This is a computed design study against a STAS/SEC14 domain-containing protein from Eubacteriales.

Target sequence: MKRIKDKFESEYDDIQLAINKKSFELNYNGGTIWCEHLDGMGINDQEVIAKFKGDLSKMMRPSVSSNVIINLDETKITESISNEIVEGLVGDNKRLRKVAFVGVDKKHYSLFKKIHNYSGAIVEFFDDYEKAKEWVL

Starting binder, a minibinder: GIDPDELTTEEEAVREFRELLRRVLRRFVRAEGEELGEEVEEEIEEVVEDLAYRFQDAWRRARSPEERRELVRRVFSTLLRLQ

Folding the sequences together gives this model.
Amino acid sequence: MKRIKDKFESEYDDIQLAINKKSFELNYNGGTIWCEHLDGMGINDQEVIAKFKGDLSKMMRPSVSSNVIINLDETKITESISNEIVEGLVGDNKRLRKVAFVGVDKKHYSLFKKIHNYSGAIVEFFDDYEKAKEWVL
Amino acid sequence: GIDPDELTTEEEAVREFRELLRRVLRRFVRAEGEELGEEVEEEIEEVVEDLAYRFQDAWRRARSPEERRELVRRVFSTLLRLQ
């Protein structure tokens, strides 16, 4: 006799995280994804960097997914933000498999593709968060 | 999808959130092969009220109409994907 809440756990987590914008690991049939929510943060690059750095220790745990989405939609990307993200994603022993960027202008693509050069992770860019989720799985 | 610009009040947004979430949950239960009896409907309402409370709280914390529209877009997009 299983509760609906237990069977609906993945969907419940998706909804709750959409409400709260927390960064988290999603579990799907076919795999897992670390969803880094840095979207909608406007022009305050110190706040973006602080959130990303605070999330890094969780993201880089060996038990957490090696598939990552970095959502930067509606966030102004500065040189400081982009450098901190590249450094954070390549500066750990954990080898990421796929990194999807959402909401990144083409002028930033070459810098973020350095993640592949330094870590071997496959990097792709998306306008649509849902398509990024499909791609990483 | 649902037009976030049409959900300009807390009452409308929370009501539409509840309604859409109920449809998602009922479809999920039927896909699991279960009947929608009284006990199942009560469990659905527990989930609906829990998430509606969280959504309402996020609505109240939003600092501008633009933030509220963004909240509605991402939450309702998620619900429609799950439908």
């Amino acid at each position: 006799m299983k509760r609906i809440k237990d069977k609906f756990e993945s969907e419940y987590d998706d909804i709750q995280l959409a409400i709260n914008k927390k960064s988290f690991e999603l579990n799907y049939n076919g795999g897992t994804i670390w969803c880094e929510h840095l979207d909608g943060m406007g022009i305050n690059d110190q706040e973006v960097i602080a959130k990303f750095k605070g999330d890094l220790s969780k993201m880089m745990r060996p038990s957490v997914s090696s598939n990552v989405i970095i959502n930067l939609d509606e966030t102004k990307i500065t040189e400081s933000i982009s450098n901190e993200i590249v450094e954070g994603l390549v500066g750990d022993n954990k080898r990421l498999r796929k990194v999807a960027f959402v909401g990144v202008d083409k002028k930033h693509y070459s810098l973020f593709k350095k993640i592949h050069n330094y870590s071997g992770a496959i990097v792709e860019f998306f306008d649509d968060y849902e398509k990024a989720k499909e791609w990483v799985l | 999808g649902i037009d976030p610009d049409e959900l300009t009040t807390e009452e409308e947004a929370v009501r539409e959130f509840r309604e859409l979430l109920r449809r998602v949950l009922r479809r999920f239960v039927r896909a699991e092969g279960e009947e929608l009896g009284e006990e199942v409907e009560e469990e659905i309402e527990e989930v609906v009220e829990d998430l509606a409370y969280r959504f309402q709280d996020a609505w109240r914390r939003a600092r501008s109409p633009e933030e509220r529209r963004e909240l509605v877009r991402r939450v309702f997009s998620t619900l429609l994907r799950l439908q």

All structures and binding effects below are computational predictions; none has been measured.

## p.Asp50Ser + p.Thr78Glu

The first mutant paired p.Asp50Ser in binder helix 2 with p.Thr78Glu in helix 3. Predicted binding was about unchanged, so the parent sequence stayed as it was. Asp50 had formed a salt bridge with target Lys5 and had hydrogen-bonded to and packed on target Tyr12; Ser50 kept only the hydrogen bond. Glu78 still packed on target Asp14 and Ile15, but now held a negative charge close to Asp14. The binder also shifted on the target, and the contacts don't explain why the result came out level.

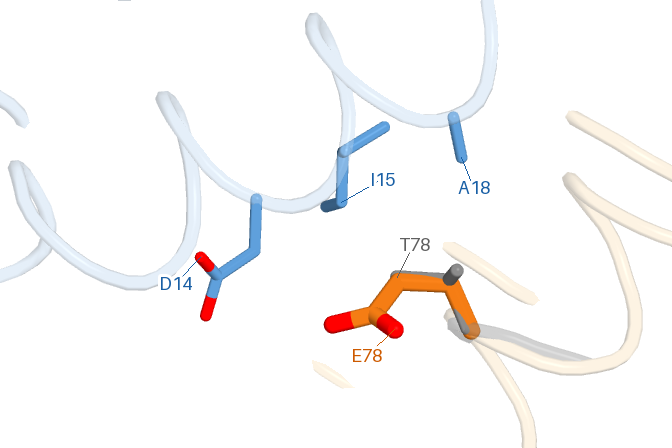
Close-up of p.Thr78Glu, with the old side chain in gray, the new one in orange and target residues Asp14, Ile15 and Ala18 in blue. Here and below, any dashes link polar atoms that lie close in one sampled model; only those that persist from model to model count as bonds in the text.

## p.Ile44Leu + p.Leu71Tyr

The next mutant carried p.Ile44Leu in helix 2 and p.Leu71Tyr in helix 3. Predicted binding was weaker, and neither substitution was kept. In the parent sequence, Ile44 only grazed target Ile4, while Leu71 packed on target Ile19. The mutant gave no reliable model, so its new contacts can't be read. One possible reason is that Tyr71, larger and more polar than leucine, suited the greasy contact with Ile19 less well.

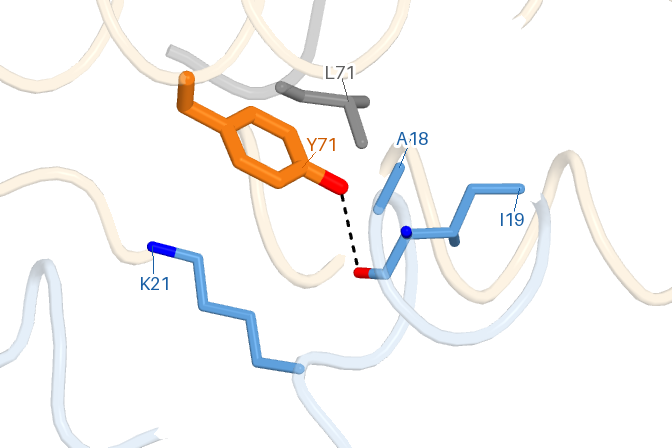
Close-up of p.Leu71Tyr beside target residues Ala18, Ile19 and Lys21.

## p.Leu51Asn + p.Arg74Gln

Here p.Leu51Asn in helix 2 was combined with p.Arg74Gln in helix 3. The model predicted a loss of binding, and the parent sequence was retained. Leu51 had packed on target Tyr12 and Ile15. The side chain of Arg74 had hydrogen-bonded to the backbone of target Ala18 and Ile19, though its charge sat close to that of target Lys21. No dependable interface was modelled for the mutant. Polar Asn51 was probably a poor substitute for leucine against Ile15, but the two effects can't be separated.

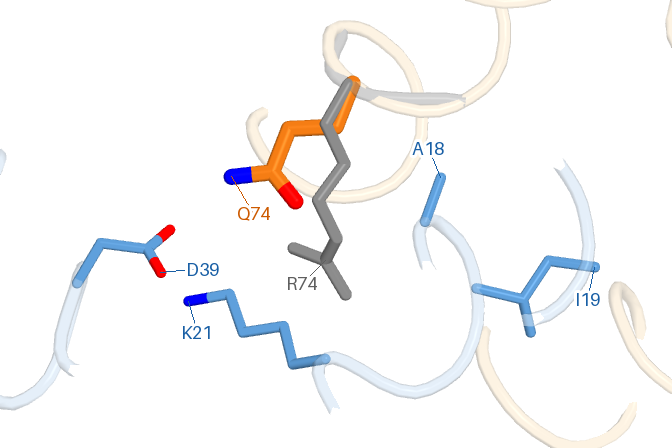
Close-up of p.Arg74Gln, laid onto the earlier design's pose, with target residues Ala18, Ile19, Lys21 and Asp39.

## p.Phe55Gln + p.Leu82Phe

This mutant joined p.Phe55Gln in helix 2 to p.Leu82Phe in the loop near the binder's C-terminus. Its predicted binding was weaker, so neither change went forward. Phe55 had packed on target Ile19, and Leu82 on target Glu11 and Ile15. Again the model was too uncertain to show what replaced those contacts. Exchanging a greasy aromatic ring for polar glutamine beside Ile19 may have contributed.

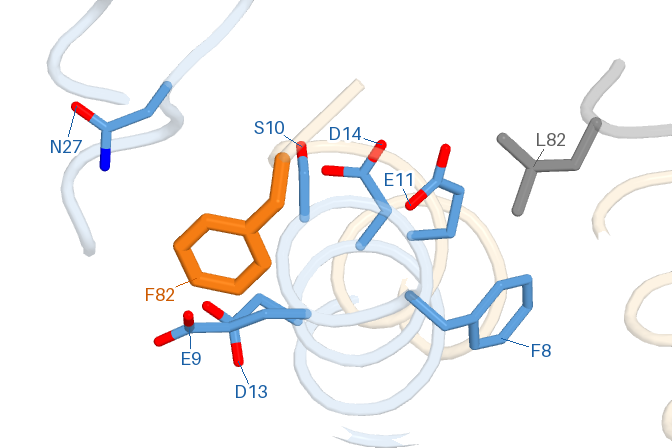
Close-up of p.Leu82Phe, laid onto the earlier design's pose, near target residues Phe8, Glu11, Asp14 and Asn27.

## p.Glu70Ser + p.Thr78Val

Both substitutions, p.Glu70Ser and p.Thr78Val, lie in helix 3. Predicted binding was much stronger, and the pair became part of the parent sequence. Glu70 had made no steady contact. Ser70 packed on target Asp39 and Glu74, and its side chain hydrogen-bonded to Asp39 and to the backbone of Gly40. Val78 kept threonine's packing on target Asp14 and Ile15. Elsewhere, binder Glu34 gained a salt bridge with target Arg3, and binder Arg54 a hydrogen bond to target Gln16. Removing a negative charge near acidic Asp39 and Glu74 probably helped, although Val78 arrived in the same step.

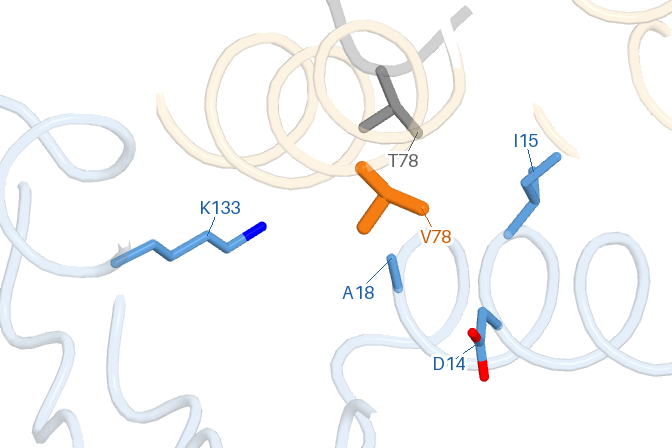
Close-up of p.Thr78Val with target residues Asp14, Ile15, Ala18 and Lys133.

## p.Phe28Tyr + p.Glu43Tyr + p.Val47Ile

Three substitutions came together: p.Phe28Tyr in helix 1, with p.Glu43Tyr and p.Val47Ile in helix 2. The mutant showed a predicted gain in binding, and all three were carried forward. Tyr28 packed on target Lys7 and Phe8, just as phenylalanine had. Position 43 changed more: Glu43 had packed on target Ile4, whereas Tyr43 covered Met1, Lys5 and Phe8. Val47 had only brushed Lys5 and Tyr12, but Ile47 packed on Phe8. The larger side chains at 43 and 47 plausibly added useful surface, enough to offset the loss of binder Glu34's salt bridge with target Lys7.

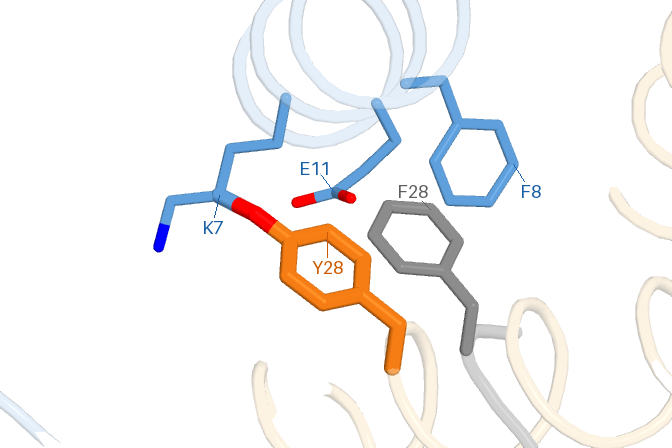
Close-up of p.Phe28Tyr with target residues Lys7, Phe8 and Glu11.

## p.Pro4Leu + p.Phe17Trp

This mutant combined p.Pro4Leu in the N-terminal loop with p.Phe17Trp in helix 1. Predicted binding was stronger again, and both substitutions joined the parent sequence. Position 4 made no steady target contact before or after. Trp17 packed on target Ile15, as Phe17 had. Binder Leu79 gained packing on target Glu11, while Tyr43 and Val29 lost theirs on target Phe8. Tryptophan's larger aromatic surface may have helped, but the contacts don't clearly account for the gain.

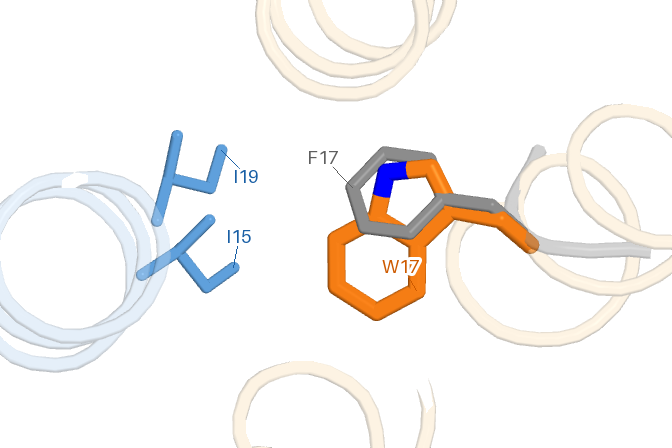
Close-up of p.Phe17Trp beside target residues Ile15 and Ile19.

## p.Val40Leu + p.Ala58Trp + p.Ser77Gln

Next came p.Val40Leu and p.Ala58Trp in helix 2, with p.Ser77Gln in helix 3. Predicted binding was much weaker, leaving the parent sequence in place. There, Val40 packed on target Met1 and Ala58 just grazed Ile19. Ser77 packed on Tyr129 and hydrogen-bonded to Glu130 and Lys133, with a further hydrogen bond from its backbone to Lys133. The mutant yielded no trustworthy interface. All three new side chains are bigger, so crowding is a reasonable guess, though not one that can be pinned to a position.

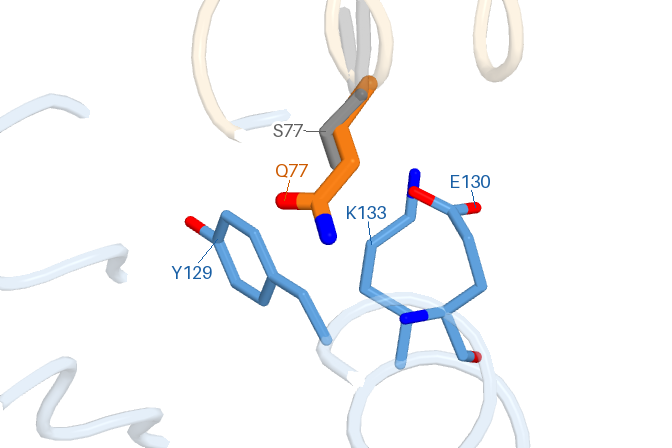
Close-up of p.Ser77Gln, laid onto the earlier design's pose, with target residues Tyr129, Glu130 and Lys133.

## p.Leu25Val + p.Leu71Ala

Two leucines were shortened, by p.Leu25Val in helix 1 and p.Leu71Ala in helix 3. The model predicted a large loss of binding, and neither was adopted. Leu25 had packed on target Phe8, and Leu71 had lightly touched Ile19; the replacements made no steady contact. The binder shifted as well, and binder Glu32, Arg73 and Ser77 lost packing on target Lys7, Asp73 and Tyr129, respectively. Less greasy surface is a likely part of the reason.

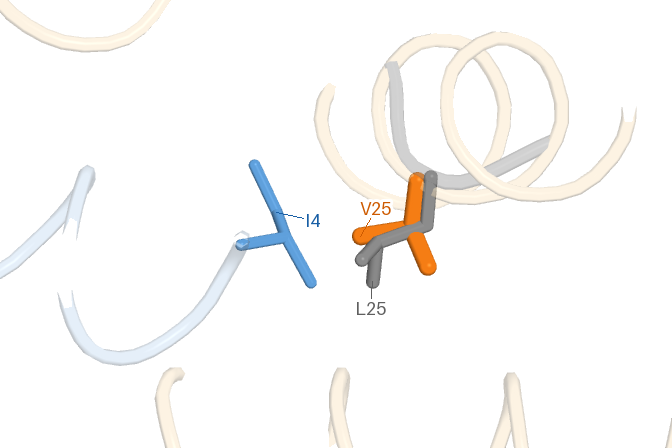
Close-up of p.Leu25Val, with the old binder laid onto the new pose, near target residue Ile4.

## p.Leu25Met + p.Leu51Phe + p.Phe55Leu

This mutant held p.Leu25Met in helix 1, and p.Leu51Phe and p.Phe55Leu in helix 2. Its predicted binding was much weaker, so the parent sequence stood. Met25 still packed on target Phe8, and Leu55 touched Ile19 as lightly as Phe55 had. Phe51 kept Tyr12 and Ile15 but exchanged Phe8 for Gln16. Nearby, Ile47 lost its packing on Phe8 and Arg54 its hydrogen bond to Gln16. The bulkier Phe51 may have disturbed these neighbors, but the contacts don't fully explain so large a loss.

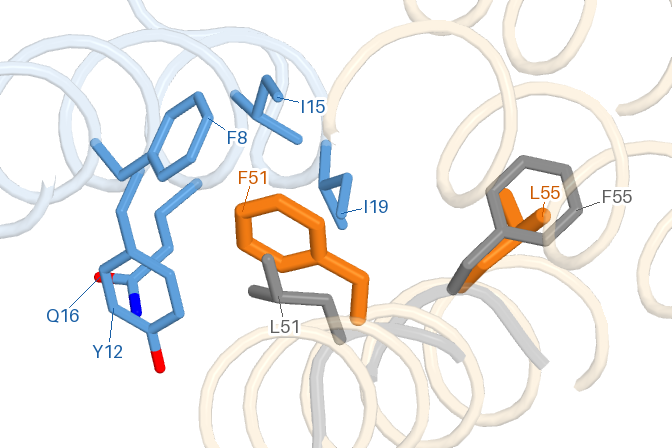
Close-up of p.Leu51Phe and p.Phe55Leu with target residues Phe8, Tyr12, Ile15, Gln16 and Ile19.

## p.Tyr43Met + p.Arg73Ile

In this case, p.Tyr43Met in helix 2 accompanied p.Arg73Ile in helix 3. Predicted binding fell sharply, and both substitutions were dropped. The side chain of Tyr43 had hydrogen-bonded to the backbone of target Met1 and packed on Met1, Lys2 and Lys5; Met43 packed only on Ile4. Arg73 had formed salt bridges with target Asp73 and Glu74, whereas Ile73 merely grazed Ala50. Uncharged isoleucine can't pair with those acids, which probably accounts for some of the loss.

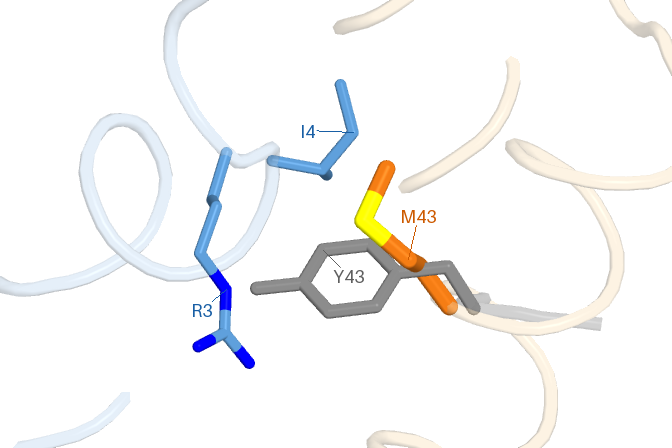
Close-up of p.Tyr43Met, with the old binder laid onto the new pose, near target residues Arg3 and Ile4.

## p.Ala58Val + p.Glu66Trp + p.Leu80His

The substitutions were p.Ala58Val in helix 2, p.Glu66Trp in helix 3 and p.Leu80His in the C-terminal loop. Together they gave much weaker predicted binding and were not kept. Val58 packed on target Ile19, which Ala58 had barely reached, and Trp66 added Gly42 to glutamate's packing on Glu74. His80 still packed on Glu130, but the backbone hydrogen bond from position 80 to Lys133 was gone. Binder Arg54 also lost its hydrogen bond to target Gln16. With contacts both won and lost, the size of the drop remains unexplained.

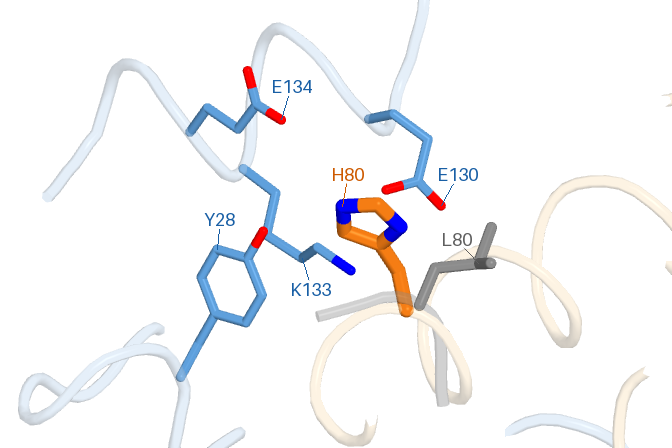
Close-up of p.Leu80His with target residues Tyr28, Glu130, Lys133 and Glu134.

## p.Leu25Thr + p.Ile47Leu

This mutant had p.Leu25Thr in helix 1 and p.Ile47Leu in helix 2. Predicted binding was weaker, and the parent sequence was unchanged. Thr25 still packed on target Phe8. Leu47 also held Phe8, but took up Tyr12 in place of Lys5. Farther away, binder Leu79 lost its packing on target Glu11 and Ile15. Threonine is smaller and more polar than leucine, so it may have been a weaker partner for Phe8.

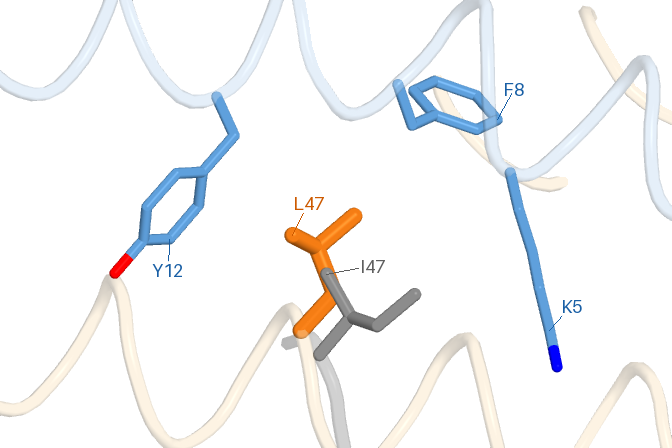
Close-up of p.Ile47Leu with target residues Lys5, Phe8 and Tyr12.

## p.Glu66Asp + p.Arg74Leu

Both p.Glu66Asp and p.Arg74Leu fall in helix 3. The mutant had a large predicted loss of binding and was set aside. Glu66 had packed on target Glu74. Arg74 had done more: it formed a salt bridge with target Asp39, hydrogen-bonded through its side chain to the backbone of Ala18, and packed on Ala18, Lys21 and His37. No reliable interface was modelled after the change. Leucine can't replace arginine's charge beside Asp39, a likely contributor to the loss.

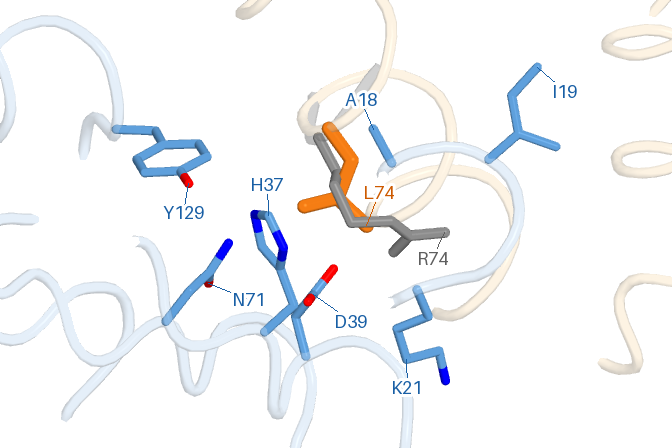
Close-up of p.Arg74Leu, laid onto the earlier design's pose, with target residues Ala18, Lys21, His37 and Asp39.

## p.Glu32His + p.Arg54Ser + p.Arg61Lys

Here p.Glu32His in helix 1 was joined by p.Arg54Ser and p.Arg61Lys in helix 2. Predicted binding was weaker, so none of the three was retained. Glu32 had packed on target Lys7 and formed a salt bridge with it; His32 only brushed it. Ser54 kept the hydrogen bond to target Gln16 and packed on Ile19 instead of Gln16. Position 61 made no steady contact either way. Losing the negative partner for Lys7 is the plainest candidate reason.

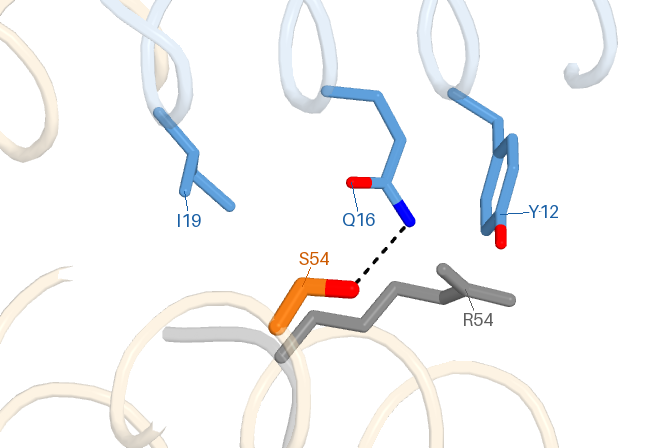
Close-up of p.Arg54Ser with target residues Tyr12, Gln16 and Ile19.

## p.Trp17Tyr + p.Tyr43Glu

This pair placed p.Trp17Tyr in helix 1 and p.Tyr43Glu in helix 2. Predicted binding was much weaker, and the parent sequence remained. Tyr17 only grazed target Ile15 and Ile19, where Trp17 had packed on Ile15. Glu43 gained a salt bridge with target Arg3 and side-chain hydrogen bonds to the backbone of Ile4 and Lys5, but gave up tyrosine's contacts with Met1 and Lys2. Binder Glu32 also lost its salt bridge with target Lys7. The smaller ring at 17 may have cost contact; Glu43's own new contacts don't explain the loss.

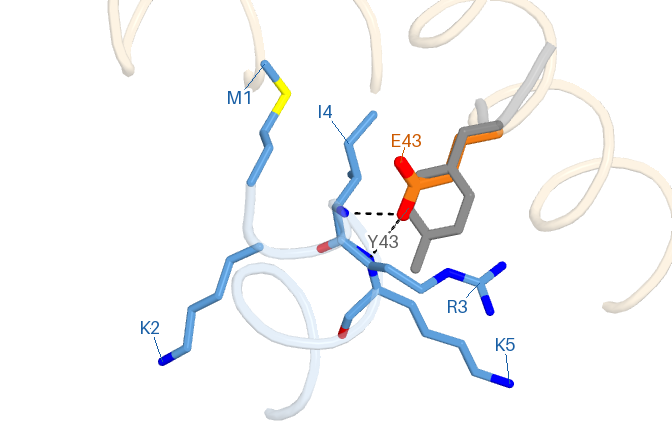
Close-up of p.Tyr43Glu with target residues Met1, Lys2, Arg3, Ile4 and Lys5.

## p.Ile2Val + p.Tyr43Glu + p.Ser70Glu

The same substitution at 43 appeared with p.Ile2Val in the N-terminal loop and p.Ser70Glu in helix 3. A large loss of binding was predicted, and nothing was carried forward. Ile2 had made no steady contact, Tyr43 had covered target Met1, Lys2 and Lys5, and Ser70 had hydrogen-bonded to Asp39. The mutant's interface could not be modelled reliably. Glu70 would return a negative charge to the neighborhood of target Asp39 and Glu74, which plausibly hurt.

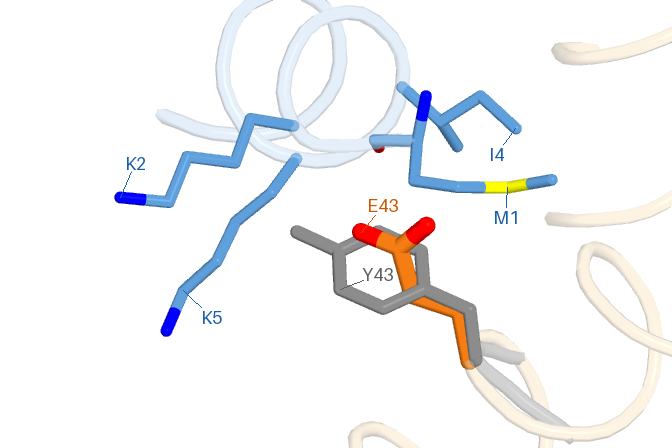
Close-up of p.Tyr43Glu, laid onto the earlier design's pose, with target residues Met1, Lys2, Ile4 and Lys5.

## p.Ser77Trp + p.Leu80Ser

This mutant carried p.Ser77Trp at the end of helix 3 and p.Leu80Ser in the loop that follows. Predicted binding was weaker, and the parent sequence was kept. Trp77 packed on target Asp128 and Tyr129 and preserved the backbone hydrogen bond to Lys133, but lost the serine side chain's hydrogen bonding with Glu130 and Lys133. Leu80 had packed on Glu130 and made a backbone hydrogen bond to Lys133; Ser80 made no steady contact. Serine is probably too small to replace leucine's packing there.

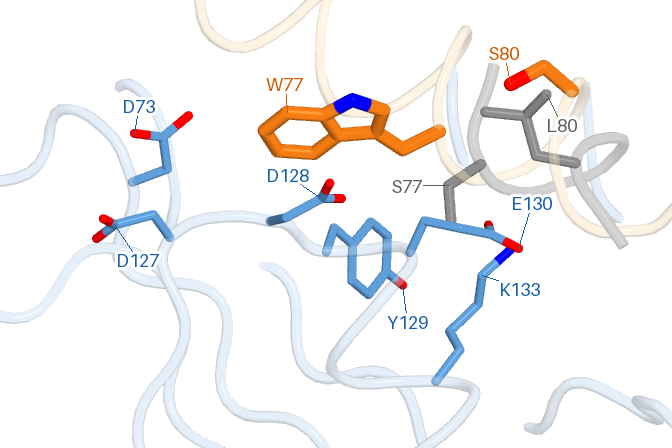
Close-up of p.Ser77Trp and p.Leu80Ser with target residues Asp128, Tyr129, Glu130 and Lys133.

## The best design

The best design was the parent sequence established by p.Pro4Leu + p.Phe17Trp, which also carried p.Phe28Tyr, p.Glu43Tyr, p.Val47Ile, p.Glu70Ser and p.Thr78Val. Its predicted binding was much stronger than the starting design's.

Final binder sequence: GIDLDELTTEEEAVREWRELLRRVLRRYVRAEGEELGEEVEEYIEEIVEDLAYRFQDAWRRARSPEERRSLVRRVFSVLLRLQ

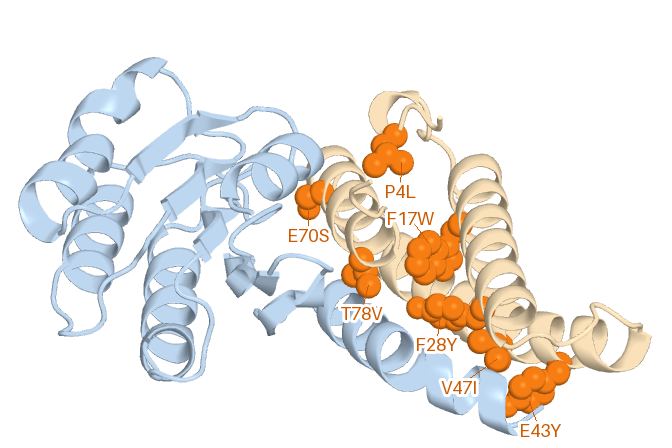
The whole final complex, with the target in pale blue, the binder in pale orange and the side chains that differ from the start as orange spheres.

## What this target wants from a binder

The predictions favor a binder that matches three different surfaces. Every mutant combined substitutions, so each lesson about a single position is tentative.

Against the target's greasy N-terminal helix, around Phe8, Tyr12 and Ile15, they favor leucine at binder positions 25 and 51, isoleucine at 47 and tryptophan at 17. Shorter, more polar or bulkier replacements there all appeared in mutants that lost predicted binding. At 43, tyrosine spans Met1, Lys2 and Lys5; mutants with glutamate or methionine did worse, even though glutamate found charged partners of its own. Glu32 suits Lys7 because their charges are opposite.

Along helix 3, the target offers acids: Asp39, Asp73 and Glu74. The predictions favor arginine at 73 and 74 and small, uncharged serine at 70. Glutamate at 70 is best avoided, since its removal came with a large predicted gain and its return with a large predicted loss. Valine at 78 fits beside Ile15, although glutamate there was roughly neutral in its one trial.

Near Tyr129, Glu130 and Lys133, they favor serine at 77 and leucine at 80. Larger residues at 77, and histidine or serine at 80, came only with predicted losses.

In general, the predictions advise against removing a charge that already has an opposite partner, putting polar groups against the greasy patch, or enlarging a side chain that already fits.